A surface crowded with carboxylates poses a chemical problem: a binder that covers them strips away their water and has to offer something in return. This site, on a cyclic nucleotide-binding domain-containing protein from Chloroflexota, spread glutamates and aspartates across helices, strands and loops, among a few tyrosines, threonines and basic residues.

Target sequence: MSISIDLLKRVPLFANLEKDELAQIALICTEEKVSPNELVIEQNTTGTEMYIIADGSMDVFISGLNNSRSLVVLGRGQVIGEMALIDEGYRSASVRATNGEARLYRVESEDFYELCEKYNHIGYIVMRNLAVDVAFKLRHRNLAEL

Starting antibody Fv: VH: EVQLQESGPSLVKPSQTLSLTCSVTGDYIRLFRYSWIRKFPGNKLEYMGYIPGNGDTFYHPSLKSRISITRDTSKNQYYLQLNSVTTEDTATYYCARGLLKYWGQGTSVTVSS VL: DIVLTQSPATLSVTPGDSVSLSCRASQSIPTRLHWYQQKSHESPRLLIKYASKSLSGIPSRFSGSGSGTDFTLSINSVETEDFGMYFCQQFPNGPYTFGGGTKLEIK

The predicted pose of the binder on its target:
């Protein structure tokens, strides 16, 4: 089943896209059901996909030699692995479903790039939204270190 | 239109280095992941590794000690080097883009004395 | 490594038959399984990604299903151009692996 347009409207990455543009994004989204505690993204691997959370909660965490630490728990309308739309660098954290099932929609970076070649406005808006988010996180990371 | 074409020797002696080139047209190779895959006699496929847009290569663990994937963006080409080959490396070698949607035509390489 | 086991190794059919090809993963890979066709003297062609998503331009007689460890590629009413090798492939974390292939041949 296709992802709902109402869910896509909740995703900040897709802010300011028109309804028919969101419909194009929906065509490249693939549903994936995730069991409790199932690992979806593994730290220190590379990946080409991002996910949109439709239902349930996802724990973003890092593991060291002798411990692991949760960084944030994400829910409906939030995204994981979105840096794959920029490059295929190493995943800086792991992501797993929490105690319950989760329902995600996967977006492959290659499908997104091909979509943006066909619809340049989608590419511009999404990449602008991503740049704003990255800039915000960079500035707030610096402030937190003071 | 994206097109990939492999080139290189068809015969390599054991213990030498196999060097192959993938020439890409219709695309700028810094934007996408490019892979090497080989098909052995008997129709067995092996994914050898890739070079992504950011240049941080990934290699199959069984090949890690002898494989190198590099690129020259000014020529829009990427390369496979496989050191210390044996007759077990006889295969058809393919280059491919992305999630293996675009493939080259393949080049047969025989390793024998 | 995740091992993909394809069965049958060979499937002999008459054009017009409907067939199913099986791929079993050694561990759960949700829907992260992809299907390729390779005809004689041609490069592989991606048919189905993520278990069930057909690529643009792939005939509608091809469909994929399954999740977890058991996956199926179905060909409804085989045509003469469909004969060749069929491979499954996965790419979760770690090395990407292919199945051993199923040869679809004319009876």
């Amino acid at each position: 089943m296709s992802i709902s347009i109402d869910l896509l409207k909740r995703v900040p990455l897709f802010a300011n896209l028109e309804k028919d543009e969101l419909a194009q994004i929906a065509l490249i989204c693939t549903e994936e059901k995730v069991s409790p505690n199932e690992l979806v993204i593994e730290q220190n691997t590379t990946g080409t996909e991002m996910y949109i959370i439709a239902d349930g909660s996802m724990d973003v965490f890092i593991s060291g030699l002798n411990n692991s630490r949760s960084l944030v728990v994400l829910g409906r309308g939030q995204v994981i692995g979105e840096m794959a739309l920029i490059d295929e660098g190493y995943r800086s954290a792991s992501v797993r479903a929490t105690n319950g099932e989760a329902r995600l929609y996967r977006v492959e970076s290659e499908d997104f790039y091909e979509l943006c070649e066909k619809y340049n406005h989608i590419g511009y808006i999404v990449m602008r939204n991503l740049a704003v988010d990255v800039a915000f996180k960079l500035r707030h990371r610096n402030l937190a270190e003071l | 239109e994206v097109q990939l074409q492999e080139s290189g020797p068809s015969l390599v002696k054991p213990s030498q280095t196999l060097s192959l080139t993938c020439s890409v047209t219709g695309d700028y190779i810094r934007l996408f992941r490019y892979s090497w895959i080989r098909k052995f006699p008997g129709n067995k496929l092996e994914y050898m590794g890739y070079i992504p847009g950011n240049g941080d290569t990934f290699y199959h663990p069984s090949l890690k000690s002898r494989i190198s994937i590099t690129r020259d963006t000014s020529k829009n080409q990427y390369y496979l080097q496989l050191n210390s080959v044996t007759t077990e490396d006889t295969a058809t070698y393919y280059c491919a883009r992305g999630l293996l949607k675009y493939w080259g035509q393949g080049t047969s390489v025989t390793v024998s004395s | 490594d995740i091992v993909l086991t394809q069965s049958p190794a060979t499937l002999s059919v008459t054009p017009g038959d409907s067939v199913s090809l099986s791929c079993r993963a050694s561990q759960s890979i949700p829907t992260r399984l992809h299907w390729y066709q390779q005809k004689s003297h041609e490069s592989p062609r991606l048919l189905i990604k993520y278990a069930s998503k057909s690529l643009s331009g792939i005939p509608s007689r091809f469909s994929g299903s399954g999740s977890g460890t058991d996956f199926t590629l179905s060909i409804n009413s085989v045509e003469t151009e469909d004969f060749g090798m069929y491979f499954c492939q996965q790419f979760p974390n770690g090395p990407y692996t292919f199945g051993g292939g199923t040869k679809l041949e004319i009876k």

Every structure and binding outcome here came from computation, not from experiment. Binder residues are marked VH or VL and numbered sequentially along each chain; unmarked residues belong to the target.

What VH L99->S did in the first round, basically, was leave predicted binding as it was. In CDR-H3, the leucine had rested against target E108 while its backbone hydrogen-bonded to E110. Serine kept that bond and added another to E110, but the E108 packing went, as did hydrogen bonds from VL R32 to Y51 and from VL K53 to the L27 backbone. Gains and losses may have cancelled, and the starting design stayed.

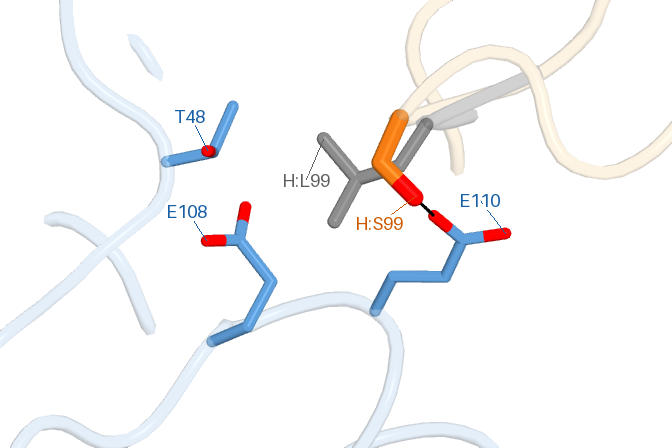
VH L99->S, with the old side chain in gray, the new one in orange, and target T48, E108 and E110 in blue. The close-ups each come from a single predicted structure, whose polar contacts are dashed; a bond that most other predictions lack is treated as absent in the text.

As long as VL P30->N was included, the binder was predicted to outbind the starting design. The CDR-L1 proline had only grazed target E32 and E38. Asparagine lay against E32 and hydrogen-bonded to E38 and the K33 backbone, probably benefiting from an amide that can donate hydrogen bonds, as proline cannot. The replacement was carried forward.

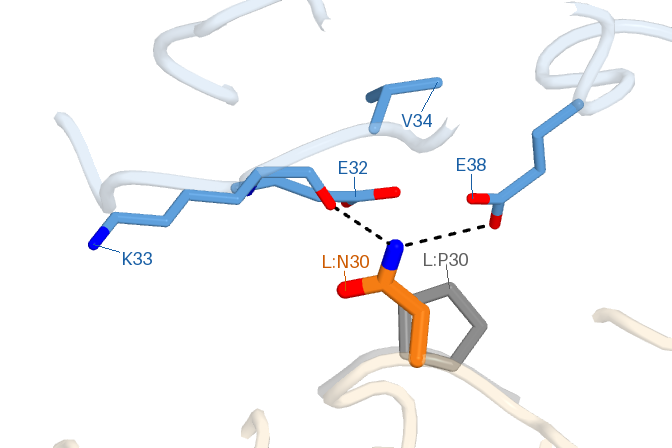
VL P30->N beside target E32, K33, V34 and E38.

In terms of predicted binding, VL N30->A made the binder inferior to the best design so far. Alanine lost both hydrogen bonds and scarcely reached target E32. This suggested that the earlier gain came from the amide, beyond simply removing proline. Asparagine stayed.

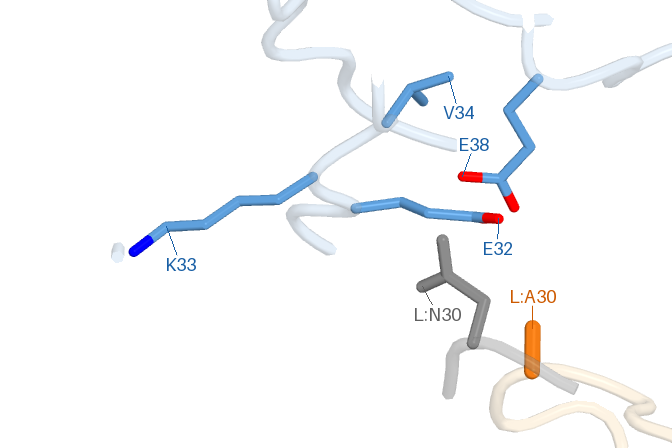
VL N30->A beside target E32, K33, V34 and E38.

Swapping in VL N30->G + VL R32->Y left a far weaker predicted binder. The pair removed the asparagine's hydrogen-bonding group and an arginine that had formed a salt bridge with target E32, albeit near the like charge of R106. The variant could not be placed reliably on the target, so its contacts were unknown. Losing two partners for acidic residues was a plausible cause, but neither replacement could be blamed alone, and both were dropped.

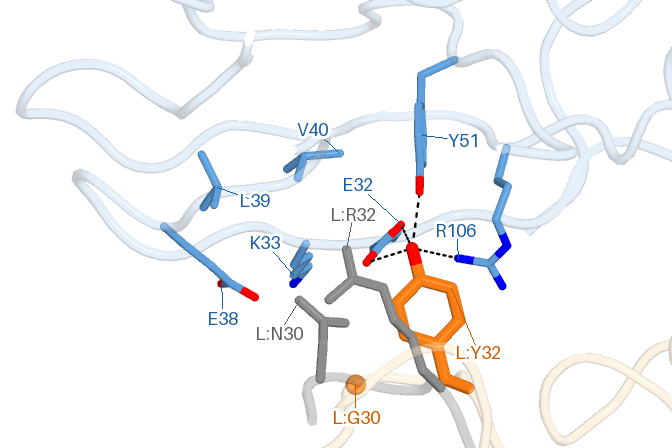
VL N30->G + VL R32->Y, with target residues including E32, K33, E38, Y51 and R106.

The VL K53->L variant showed essentially unchanged binding in the prediction. This CDR-L2 lysine had hydrogen-bonded to the backbone of target L27, whereas leucine leaned on T30. One modest contact apparently stood in for another, and lysine was retained.

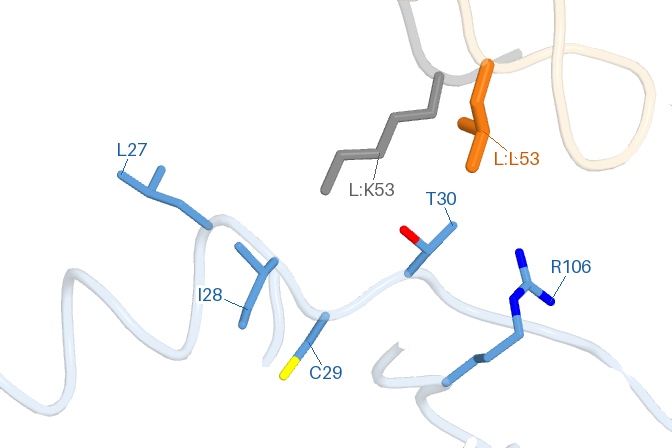
VL K53->L near target L27 through T30 and R106.

What VL P92->K did was reduce predicted binding. The CDR-L3 proline had only brushed target E49, and lysine found no lasting partner despite the acidic surface. Elsewhere, VL N30 lost its E32 packing and its bond to the K33 backbone, and VL K53 lost its bond to L27. Proline's rigidity may have helped position the VL loops, and it was kept.

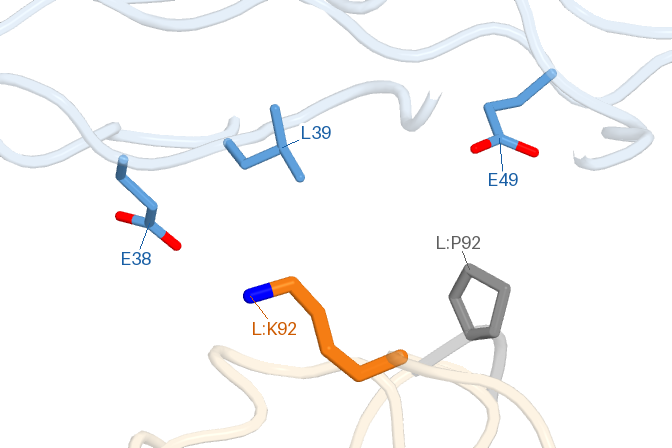
VL P92->K with target E38, L39 and E49.

With VH G53->A + VH N54->R included, the binder was expected to track the best design so far closely. In CDR-H2, alanine met target D87 where glycine had made no stable contact. Arginine lay along D87, E88 and G89, where asparagine had skimmed E88, G89 and Y90. The added charge formed no salt bridge, perhaps explaining why the extra contact brought so little. Neither replacement was adopted.

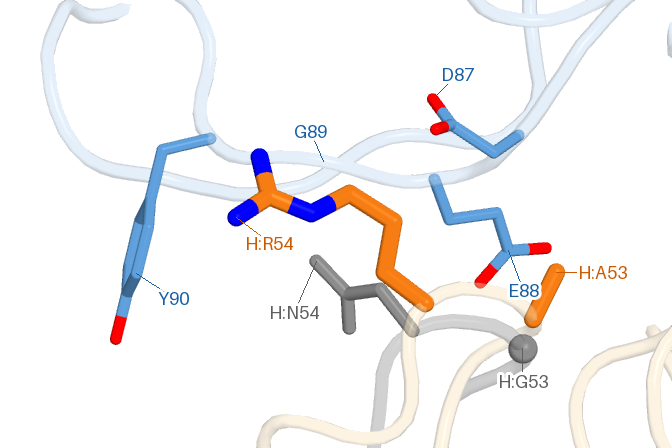
VH G53->A + VH N54->R beside target D87, E88, G89 and Y90.

In terms of modelled binding, VL S52->A put the binder on par with the best design so far. Neither side chain at this CDR-L2 position held a contact with the target, so the hydroxyl presumably mattered little. Serine remained.

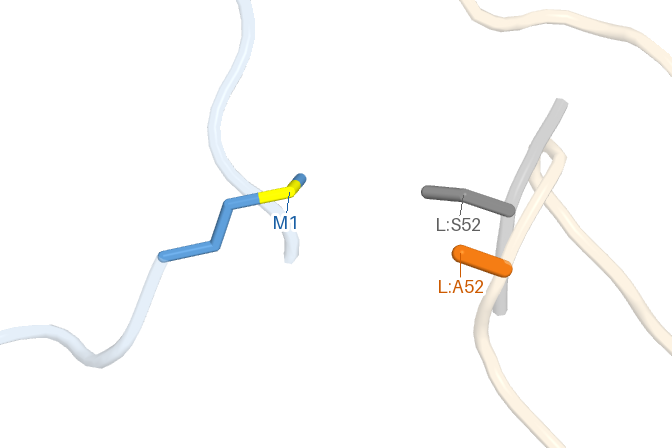
VL S52->A shown with target M1.

Swapping in VH P52->N gave a stronger predicted binder. Proline and asparagine both sat against target E88 from CDR-H2, so the contacts in this round did not explain the gain. A freer backbone or a polar amide beside the acidic loop might have helped. The replacement was carried forward alongside VL N30.

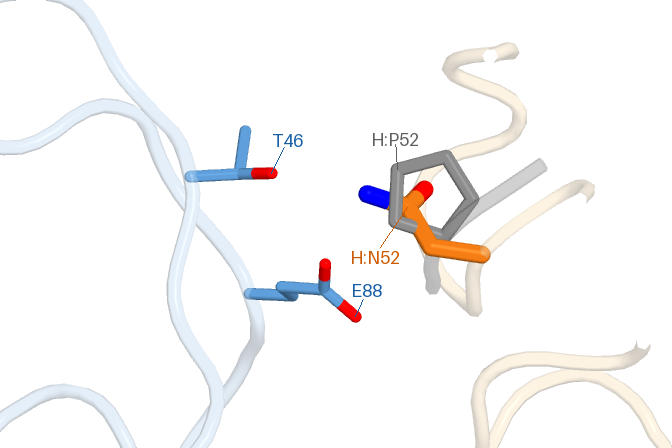
VH P52->N near target T46 and E88.

The VH D56->Y variant showed about the same computed binding. The CDR-H2 aspartate had packed against target Y90; tyrosine covered both G89 and Y90, and VH N54 gained a hydrogen bond to D87. These additions brought no clear benefit, for reasons the contacts left open, and tyrosine was not kept.

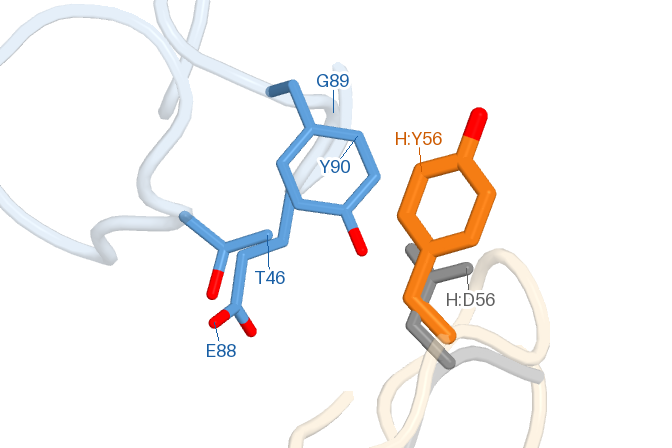
VH D56->Y with target T46, E88, G89 and Y90.

What VH N52->S did was cut predicted binding sharply. Like asparagine, serine lay against target E88. It also hydrogen-bonded to that residue's backbone, while the backbone of VH R33 gained a bond to E88. Nothing in these contacts accounted for so large a loss, a warning against judging a design by its hydrogen bonds alone. Asparagine stayed.

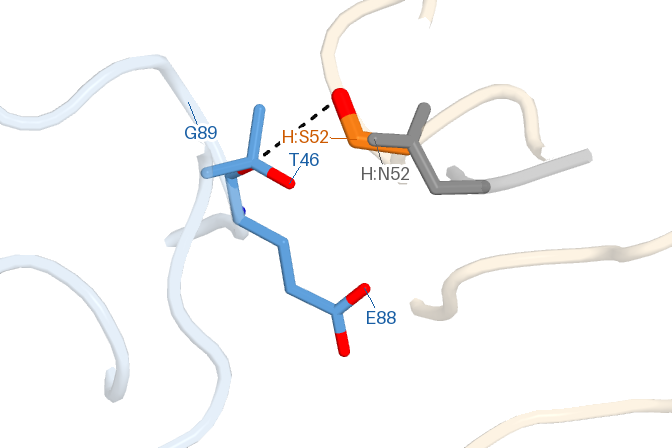
VH N52->S near target T46, E88 and G89.

As long as VH D56->I + VH G98->Q were included, the binder was expected to outbind the best design so far. Isoleucine kept the aspartate's contact with target Y90, reached T46 as well, and removed a negative charge near an acidic loop. In CDR-H3, where glycine had hardly met E110, glutamine fitted against T48 and E110 and hydrogen-bonded to S109. VH N54 gained a bond to D87 and VH K101 settled against E110, although VH L99 lost its backbone bond to E110. Fuller packing and less repulsion could both have contributed, but the round did not separate the replacements. Both were carried forward.

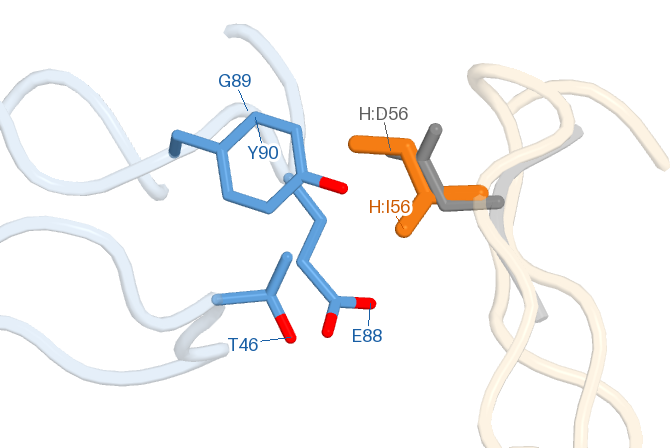
VH D56->I with target T46, E88, G89 and Y90.

For predicted binding, VH F32->L left the binder level with the best design so far. Leucine in CDR-H1 covered target E110 and Y113 as phenylalanine had, though VH K101 no longer rested on E110. Hydrophobic bulk seemed sufficient here without an aromatic ring. Phenylalanine was retained.

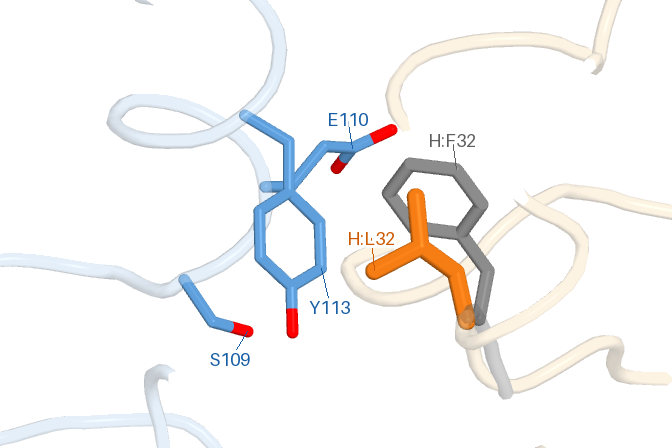
VH F32->L beside target S109, E110 and Y113.

Swapping in VH Y102->Q left a weaker binder in the prediction. The CDR-H3 tyrosine had both packed against and hydrogen-bonded to target E114, whereas glutamine made no persistent contact. VH R97 and VH K101 also lost their packing with E110, and relief of the like-charge approach between VL R32 and R106 evidently did not compensate. The ring probably supplied reach and support that a flexible amide lacked. Tyrosine stayed.

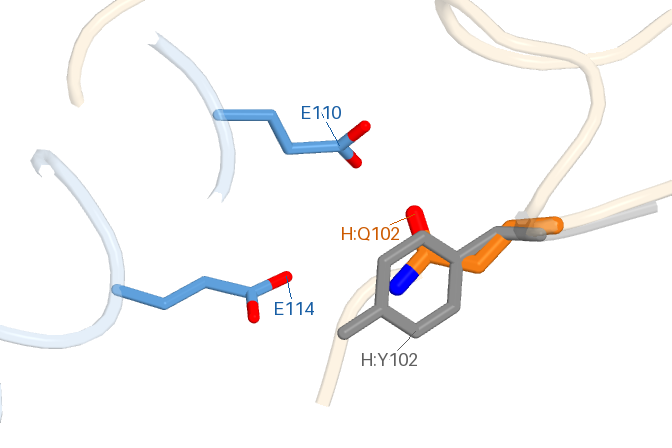
VH Y102->Q with target E110 and E114.

The VL T31->D variant showed poorer predicted binding. Threonine in CDR-L1 had lightly touched target E31 and R106. Aspartate formed a salt bridge with R106, and VH Q98 gained a hydrogen bond to E108. However, neighboring VL N30 lost its E32 packing and its bond to the K33 backbone, and VH Y102 stopped packing against E114. The new bridge apparently cost more than it returned, and the replacement was dropped.

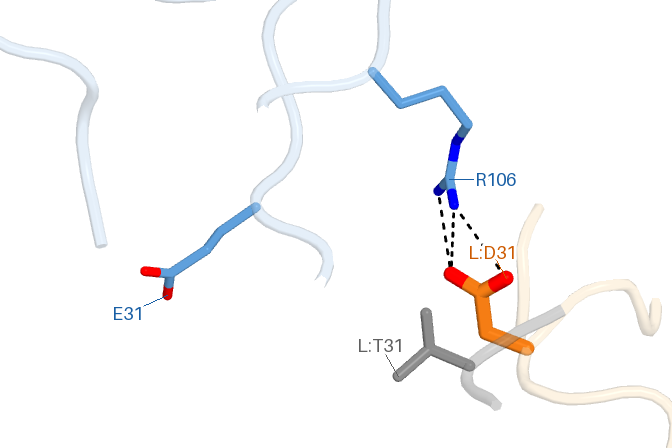
VL T31->D beside target E31 and R106.

The best design overall combined VL P30->N + VH P52->N + VH D56->I + VH G98->Q. It was predicted to bind far better than the start, with a confidently modelled interface.

Final design: VH: EVQLQESGPSLVKPSQTLSLTCSVTGDYIRLFRYSWIRKFPGNKLEYMGYINGNGITFYHPSLKSRISITRDTSKNQYYLQLNSVTTEDTATYYCARQLLKYWGQGTSVTVSS VL: DIVLTQSPATLSVTPGDSVSLSCRASQSINTRLHWYQQKSHESPRLLIKYASKSLSGIPSRFSGSGSGTDFTLSINSVETEDFGMYFCQQFPNGPYTFGGGTKLEIK

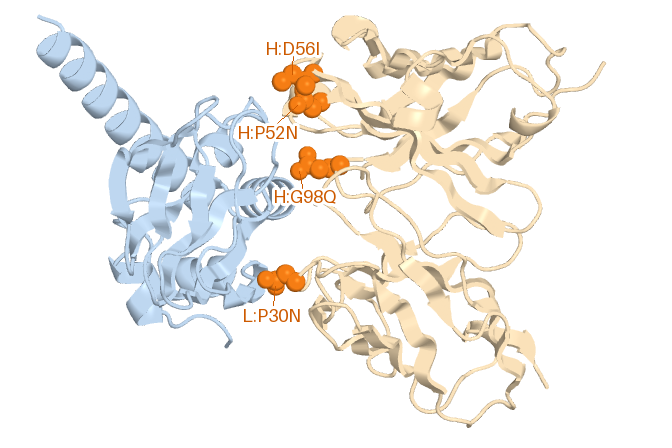
The whole final complex, with the target in pale blue, the binder in pale orange and side chains that differ from the start as orange spheres.

The predictions favored neutral amides added to an existing set of positive charges. Those charges paired VH R33 with target E88, VH R97 with E110 and E114, VH K101 with E114, VL R32 with E32, and VL K49 with D111, though none was replaced on its own. Asparagine was preferred at VL 30, facing E32, K33 and E38, and at VH 52, where it hydrogen-bonded to the E88 backbone in the final complex. VH I56 against T46 and Y90 and VH Q98 against T48, S109 and E110 were favored as a pair. Tyrosine suited VH 102 beside E114, while VH 32 accepted either phenylalanine or leucine.

The predictions weighed most heavily against serine at VH 52 and the combined loss of VL N30 and VL R32. They also disfavored alanine at VL 30, glutamine at VH 102, and new charges that coincided with a loosened VL N30, namely lysine at VL 92 and aspartate at VL 31. Even on this acidic surface, simply adding positive charge brought no predicted gain.